# Reading a mixed greasy and polar site on an Lrp/AsnC-type domain, one swap at a time

The target is a transcription regulator AsnC/Lrp ligand binding domain-containing protein from Mesorhizobium. The binder is a nanobody. The chemical problem is that the site offers two surfaces at once. One is a helix with Met75, Gly76, Thr79, Ser80, Thr82 and Arg83, where greasy, hydroxyl and charged groups sit close together. The other is a set of strands presenting Phe95, Thr97 and Val99, with Met101 just beyond. A binder has to cover the greasy parts without stranding the polar ones.

Target: MIQAGKTGLDDFMSISDERPIGCPQTVIVEVTAKSGKLDLLDGMKRRFLNCPQVQQCYHVTGEADFILLINTRDMGEYTSLTRQLFFKEGNVKSFRTCVIMEEVKSVGPIPL

Starting binder: EVQLVESGGGLVQAGGSLRLSCVASGIDVEYNVLAWYRQPPGNERDWVATILGSITYYADSVKGRFTVSRDNAKNTLYLQMNSLEPEDTATYYCWDVNSQIWGQGTLVTVSS

Co-folded model of the target and the binder:
């Protein structure tokens, strides 16, 4: 499916003061759940899975429960999106936003 | 406890300037992701600007006219608004992304 209206040429070419229009804003988000109950964690997973801006979602060990890689058109979309993804009644205790400043290494060759 | 208190709103003629302040407690404006939103009469809250560390982001509609800054010693976030237009009339809110806490808002009215 092609969504020309979402990524229209006018949006990409209108203003480019600090960053090129149309470059995705990419952030890493650490999410901590309120409860570890499986039904509640499954609800969170479904919500993240169904969000197109969530490019990657990992259920992890450690202090955080999920690590998300989120792409948006700009920081405004991201900050508004946090209201939909990380609202209080959605089993989210806290989350931490890490803006990617530089991709030092992304996807390398698999070592043999 | 996180609290955000906005001030500096008022009535101003088109072409004029205002500076809004958001005094924070319970967080450190230097390290948190903070945003300005605005709600025009009868409409939804719209993103205006976000600051994260030393990086600032702006909505296309305010780029070049609005500037976000902060004073770490006063734990205060500022929004300098220049070249104001009647379309900028709104209640302006400070919002902490991490805690999802809003301030009470400050009304800005721009007359023609």

Numbering is sequential along each chain, not an antibody scheme. Structures and binding verdicts alike are computed here, with no experimental data behind them, so real binding remains unknown.

In the starting model, binder Tyr37 hydrogen-bonds to target Thr79 and Ser80, Trp47 covers Met75 and Gly76, and Trp102 lies on Arg83. The CDRs supply the rest. Each round modifies the current lead, and its swaps are kept only if the prediction improves.

## Y58R/Q100R

Binder Tyr58 (CDR2) has no lasting contact with the target. Gln100 (CDR3) hydrogen-bonds to Thr82 and rests on Phe95. As far as predicted binding goes, Y58R/Q100R is strongly detrimental, so the lead stands. The model can't place this variant reliably, so its new contacts are unknown. One plausible problem is charge: Arg100 brings a positive group to a region that already holds target Arg83 and Lys88.

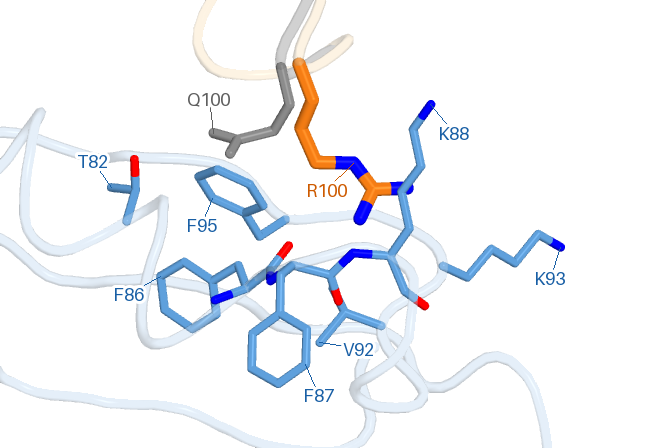
Q100R near target residues Thr82, Phe95 and Lys88, with the old side chain gray, the new one orange and the target blue, laid onto the earlier design's pose. In every panel, a dashed line is a polar contact in that particular model; only those that persist from model to model count as bonds in the text.

## L52N/Y57F/N98R

Leu52 (CDR2) sits against target Thr97 and Val99, Tyr57 (CDR2) covers Met75, and Asn98 (CDR3) only brushes Phe95 and Arg96. Carrying L52N/Y57F/N98R, the complex is modelled as far less stable than the current lead, and the swaps are dropped. No dependable pose emerges. Asn52 is a likely suspect, since it puts a polar amide where a greasy side chain met Val99, but the three swaps can't be separated.

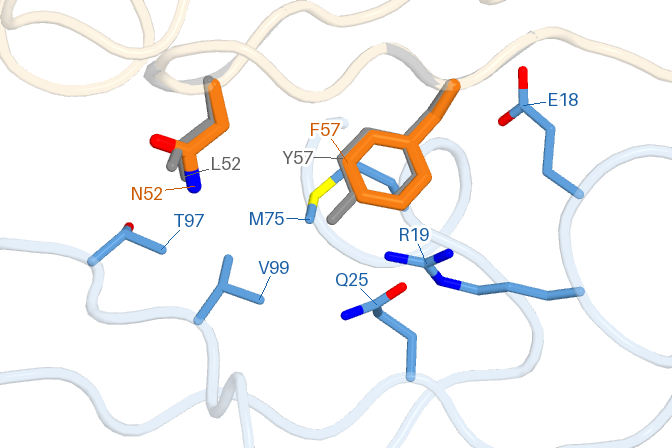
L52N and Y57F beside target Met75, Thr97 and Val99, laid onto the earlier design's pose.

## Y57S/N98V

The same Tyr57 and Asn98 change again, this time to a small hydroxyl residue and a greasy one. Given Y57S/N98V, the variant is expected to fall well short of the current lead. Its placement is too uncertain to read contacts from. Serine has no ring to cover Met75, which may be part of the cost, though N98V could share the blame.

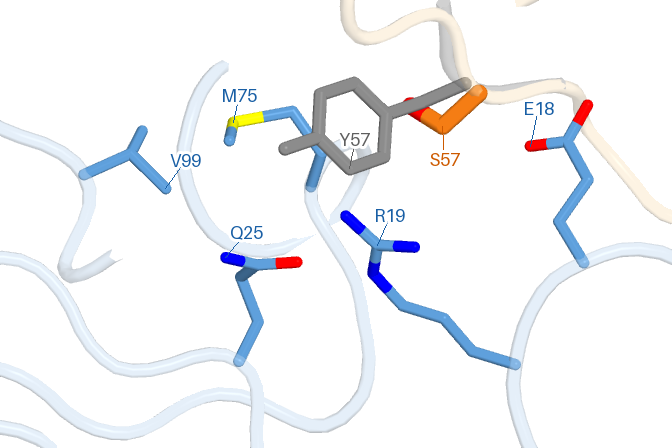
Y57S beside target Met75 and Val99, laid onto the earlier design's pose.

## L52I/Y57F

Leu52 still touches target Thr97 and Val99, and Tyr57 still covers Met75. One would expect the L52I/Y57F variant to bind the target more tightly than the current lead, so both swaps are carried forward. Ile52 now meets Met75 and Val99, and Phe57 reaches Val99 as well as Met75. Losing the tyrosine hydroxyl probably suits this greasy pocket, but the pair is only tested together.

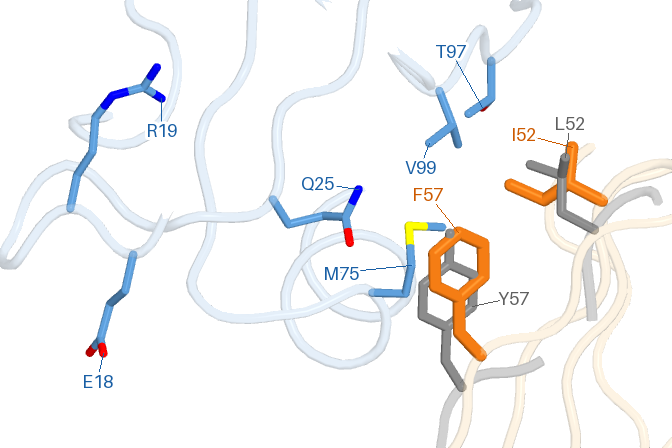
L52I and Y57F beside target Met75, Thr97 and Val99.

## T50P/N98T/S99D

Thr50 (CDR2) contacts target Met75 and Thr79. Asn98 grazes Phe95, and Ser99 (CDR3) grazes Lys88. With T50P/N98T/S99D, this binder is predicted to grip the target much worse, and the lead is unchanged. The pose can't be trusted. Proline is rigid and may disturb the CDR2 strand, while an acid near Lys88 looks favorable on charge alone, yet doesn't rescue the set.

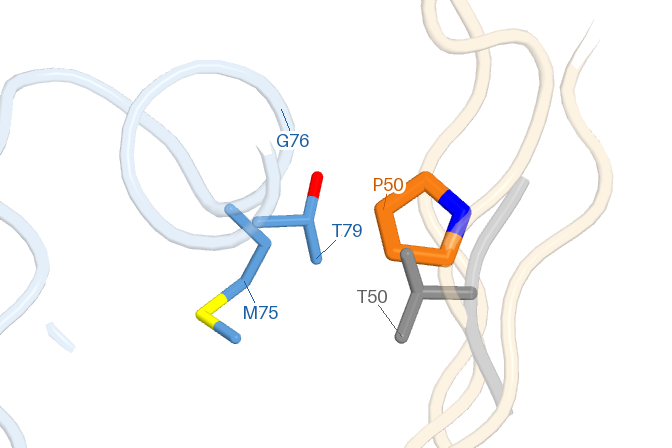
T50P beside target Met75, Gly76 and Thr79.

## I52P/F57R/V97F

Ile52 and Phe57 both lie on target Met75 and Val99, and Val97 (CDR3) fits against Thr79, Thr82 and Phe95. As far as predicted binding goes, I52P/F57R/V97F is severely detrimental, so none of it is kept. The model finds no convincing arrangement. Arg57 would put a charge on a greasy patch, and Phe97 is much bulkier than valine; either could hurt.

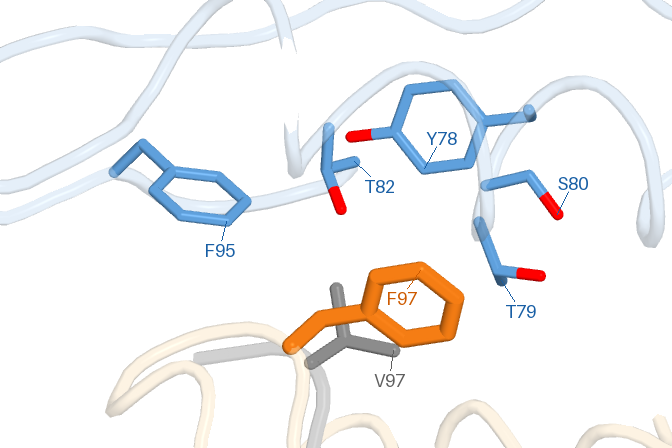
V97F beside target Thr79, Thr82 and Phe95, laid onto the earlier design's pose.

## N98L/S99G

Both residues sit at the edge of the interface: Asn98 skims target Phe95 and Ser99 skims Lys88. Carrying N98L/S99G, the complex is computed to be far less stable than the current lead, which stays put. With no reliable pose, the contacts don't explain so large a drop. Glycine's extra flexibility in the CDR3 loop is one possibility.

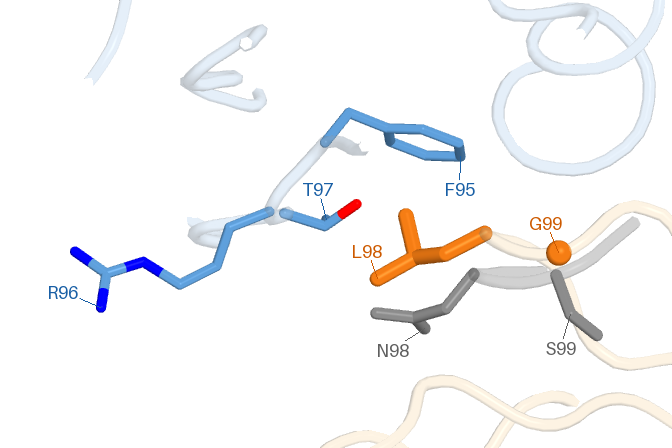
N98L and S99G near target Phe95, Arg96 and Thr97, laid onto the earlier design's pose.

## I55P/F57L/N98Q

Ile55 (CDR2) rests on target Met101, Phe57 on Met75 and Val99, and Asn98 lightly on Phe95. Given I55P/F57L/N98Q, the variant is expected to fall far short of the current lead, and it is set aside. Again, no usable pose comes back. Leu57 stays greasy but gives up the flat aromatic ring, a possible loss that two companion swaps obscure.

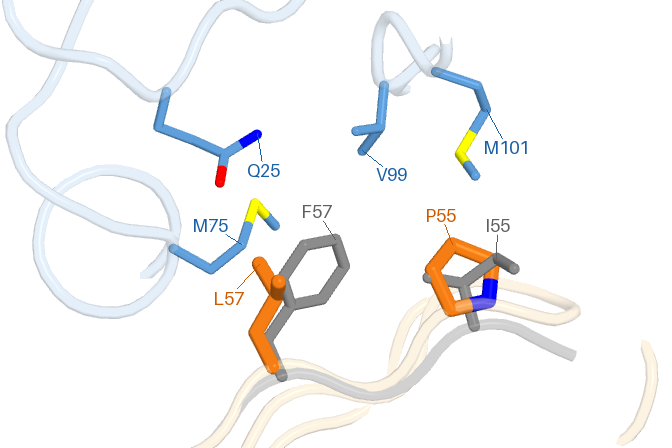
I55P and F57L beside target Met75, Val99 and Met101, laid onto the earlier design's pose.

## V33I/T50A/N98E

Val33 (CDR1) just reaches target Thr97, Thr50 contacts Met75 and Thr79, and Asn98 skims Phe95. One would expect the V33I/T50A/N98E variant to bind about as tightly as the current lead, so the lead isn't replaced. Ile33 now covers Met75 and Thr97, while Glu98 meets Phe95 and Arg96 and hydrogen-bonds to the backbone of Thr97. Against that, Ala50 loses its contacts, Phe57 leaves Val99 and Gln100 leaves Arg83. Gains and losses seem to cancel.

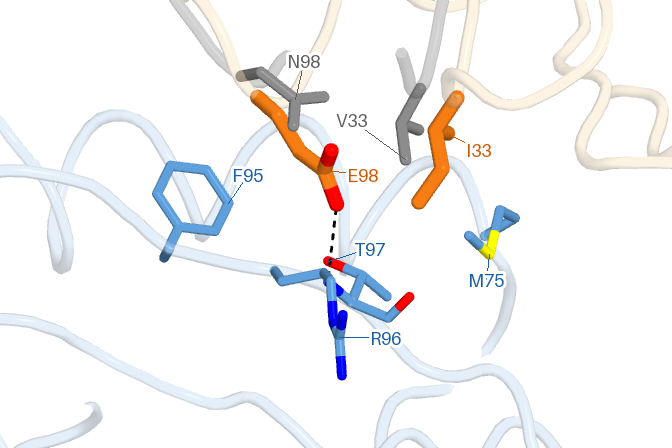
V33I and N98E beside target Met75, Phe95, Arg96 and Thr97.

## I52L/F57L

In the lead, Ile52 and Phe57 together cover target Met75 and Val99. With I52L/F57L, this binder is predicted to grip the target much worse, so Ile52 and Phe57 remain. The pose is unresolved. Leu52 was already present in the starting design, alongside Tyr57, so the missing ring at 57 is the more likely problem, though not a proven one.

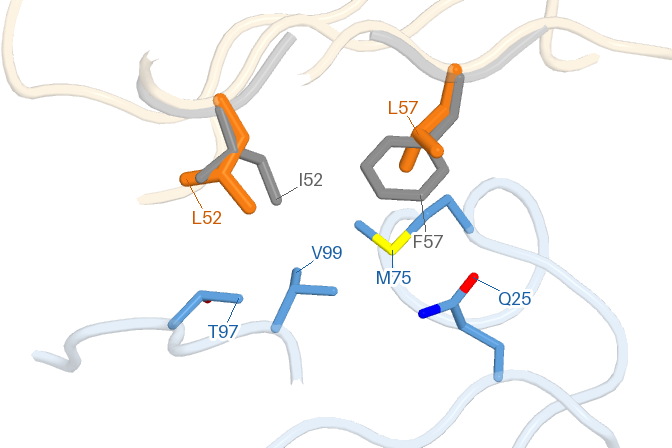
I52L and F57L beside target Met75, Thr97 and Val99, laid onto the earlier design's pose.

## V29I/I55Y/S99N

Val29 (CDR1) has no lasting target contact, Ile55 rests on target Met101, and Ser99 skims Lys88. As far as predicted binding goes, V29I/I55Y/S99N is beneficial, and all three swaps join the lead. Yet the contacts hardly change: Ile29 still touches nothing steadily, Tyr55 stays on Met101 and Asn99 still skims Lys88. They don't explain the gain.

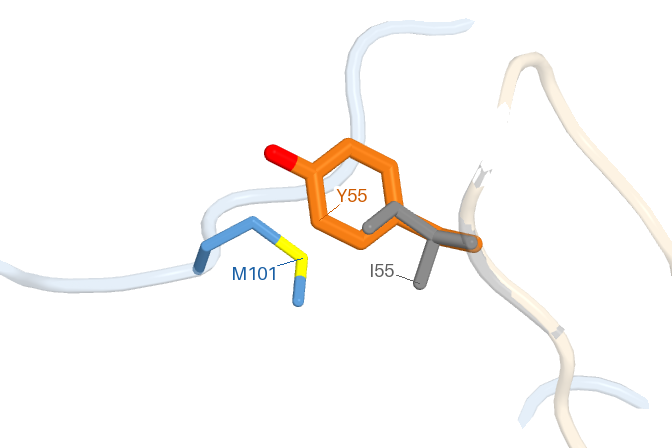
I55Y beside target Met101.

## V33A/Y55N

Val33 now sits against target Thr97, and Tyr55 against Met101. Carrying V33A/Y55N, the complex appears less stable than the current lead in the model, so both swaps are dropped. Ala33 loses Thr97, Asn55 keeps Met101, and Tyr37 loses its hydrogen bond to the backbone of Ser80. Asn55 is smaller and more polar than tyrosine, probably a poorer partner for methionine.

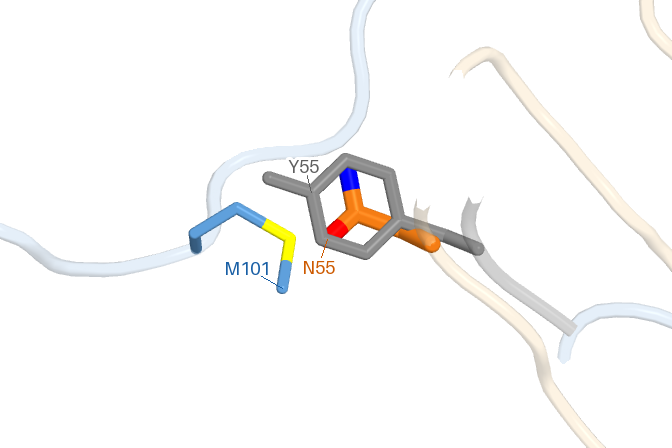
Y55N beside target Met101.

## I52Q/N98D/N99G

Ile52 covers target Thr97 and Val99, while Asn98 and Asn99 lightly touch Phe95 and Lys88. Given I52Q/N98D/N99G, the variant is expected to fall far short of the current lead, which is retained. This happens despite new polar contacts: Gln52 hydrogen-bonds to the backbone of Thr97 and Val99, and Asp98 bonds to Thr97 and meets Arg96. Gly99 touches nothing steadily, and Val97 leaves Thr82. Those bonds may not repay the greasy contact lost at 52.

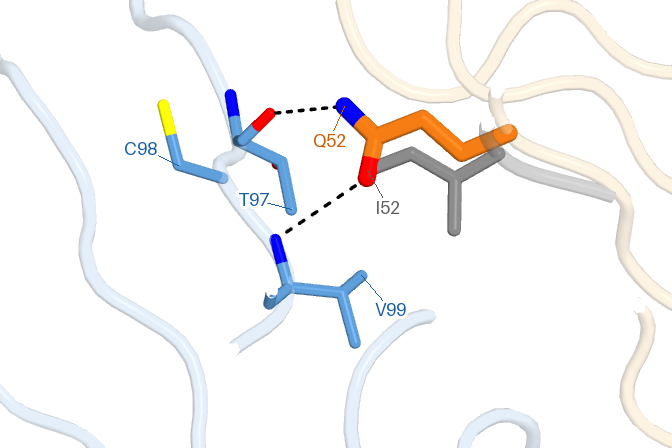
I52Q beside target Thr97, Cys98 and Val99, with the old binder laid onto the new pose.

## I52T/N98D

Ile52 and Asn98 start from the same contacts as in the previous round. One would expect the I52T/N98D variant to bind the target more weakly than the current lead, so it goes no further. Thr52 keeps target Val99 but loses Thr97. Asp98 again bonds to Thr97 and contacts Arg96. Threonine is less greasy than isoleucine, which may outweigh the acid's new contacts.

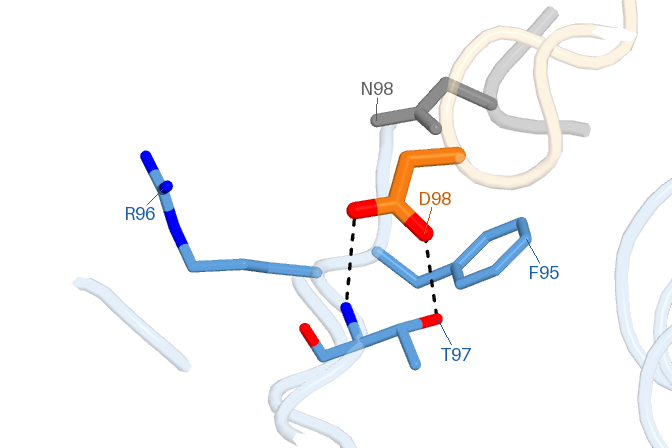
N98D beside target Phe95, Arg96 and Thr97.

## G53D/S54G/Y55L

Gly53 and Ser54 (both CDR2) have no steady target contact, and Tyr55 rests on target Met101. With G53D/S54G/Y55L, this binder is predicted to grip the target better, and all three swaps are carried forward. Asp53 and Gly54 still touch nothing steadily. Leu55 trades Met101 for Val99, and Val33 loses Thr97. Greasy Leu55 suits Val99, but the contacts shift more than they grow, so the gain is only partly explained.

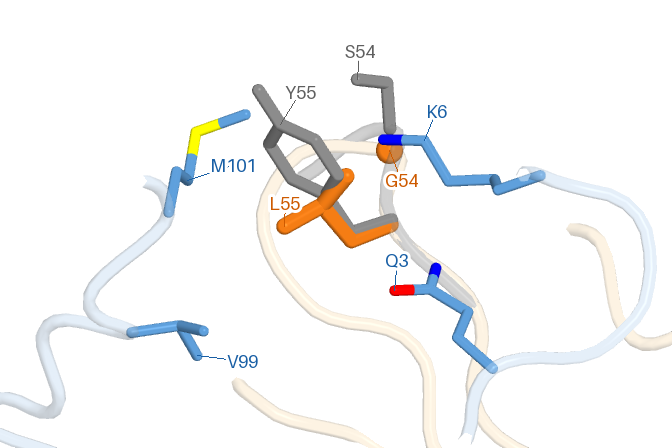
S54G and Y55L near target Gln3, Val99 and Met101, with the old binder laid onto the new pose.

## I52V/L55Y

Ile52 covers target Thr97 and Val99, and Leu55 sits on Val99. As far as predicted binding goes, I52V/L55Y is detrimental, and the lead keeps Ile52 and Leu55. Val52 holds Val99 but not Thr97, and Tyr55 returns to Met101. Val33, Trp95 and Gln100 gain contacts while Thr50 loses Thr79. Valine's shorter side chain probably covers less here.

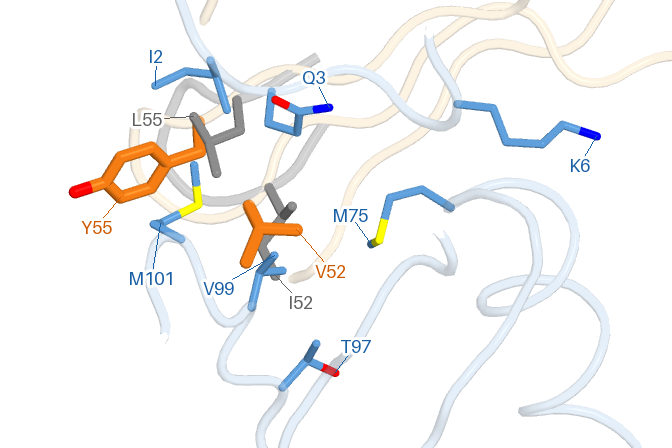
I52V and L55Y beside target Thr97, Val99 and Met101.

## F57L/W95L/N99D

Phe57 covers target Met75, Trp95 (CDR3) lies on Arg83, and Asn99 skims Lys88. Carrying F57L/W95L/N99D, the complex is modelled as far less stable than the current lead, so the swaps are rejected. Leu57 keeps Met75, but Leu95 only grazes Thr79, and Asp99 moves to the edge of Phe87. The whole pose shifts, and Tyr37 loses its hydrogen bonds to Ser80. Losing two aromatic rings is a plausible cause.

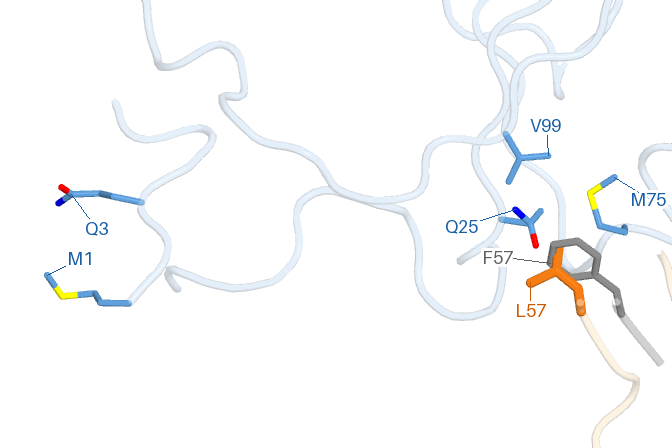
F57L beside target Gln25, Met75 and Val99.

## The final design

The lead after G53D/S54G/Y55L is the overall best. Relative to the start, it carries V29I/L52I/G53D/S54G/I55L/Y57F/S99N and is predicted to bind far better, with moderate confidence in its modelled interface.

Final binder: EVQLVESGGGLVQAGGSLRLSCVASGIDIEYNVLAWYRQPPGNERDWVATIIDGLTFYADSVKGRFTVSRDNAKNTLYLQMNSLEPEDTATYYCWDVNNQIWGQGTLVTVSS

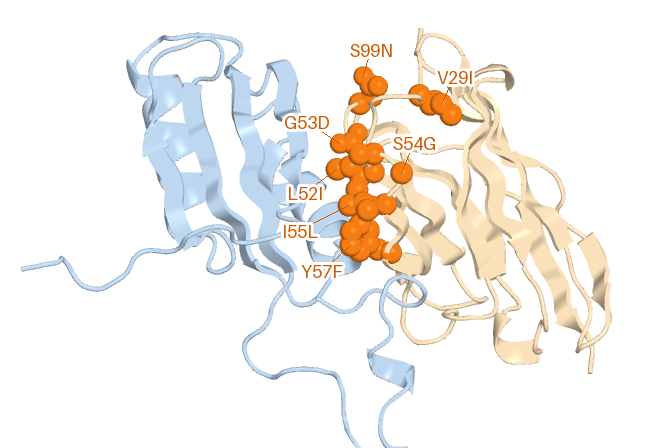
The whole final complex, with the target pale blue, the binder pale orange and the side chains that differ from the start shown as orange spheres.

## What this target wants from a binder

The predictions favor a greasy CDR2 facing target Met75, Thr97 and Val99. Position 52 wants a full-sized aliphatic: Ile is best placed, Leu serves in the start, and sets with Val, Thr, Asn, Gln or Pro all lose. Position 57 favors an aromatic, Phe or Tyr; every set with Ser, Arg or Leu does far worse, though never in isolation. Position 55 accepts Ile, Tyr or Leu in successive leads, while sets with Asn or Pro lose. Thr50 is worth keeping; Ala appears in a break-even set, Pro in a failing one.

On the helix side, Tyr37 supplies hydrogen bonds to Thr79 and Ser80, while Trp47 and Trp102 cover Met75 and Arg83; none of these three is tested. Trp95, Val97 and Gln100 are each changed once, always in losing company, so keeping the aromatic, the small aliphatic and the neutral amide is the cautious choice.

The CDR3 tip is sensitive despite its light contacts. Asn98 has no better replacement here, with Glu merely breaking even, and at 99 Ser or Asn looks safer than Gly or Asp. Above all, avoid polar or charged groups in the greasy CDR2 patch, and don't assume that a new hydrogen bond pays for lost greasy contact.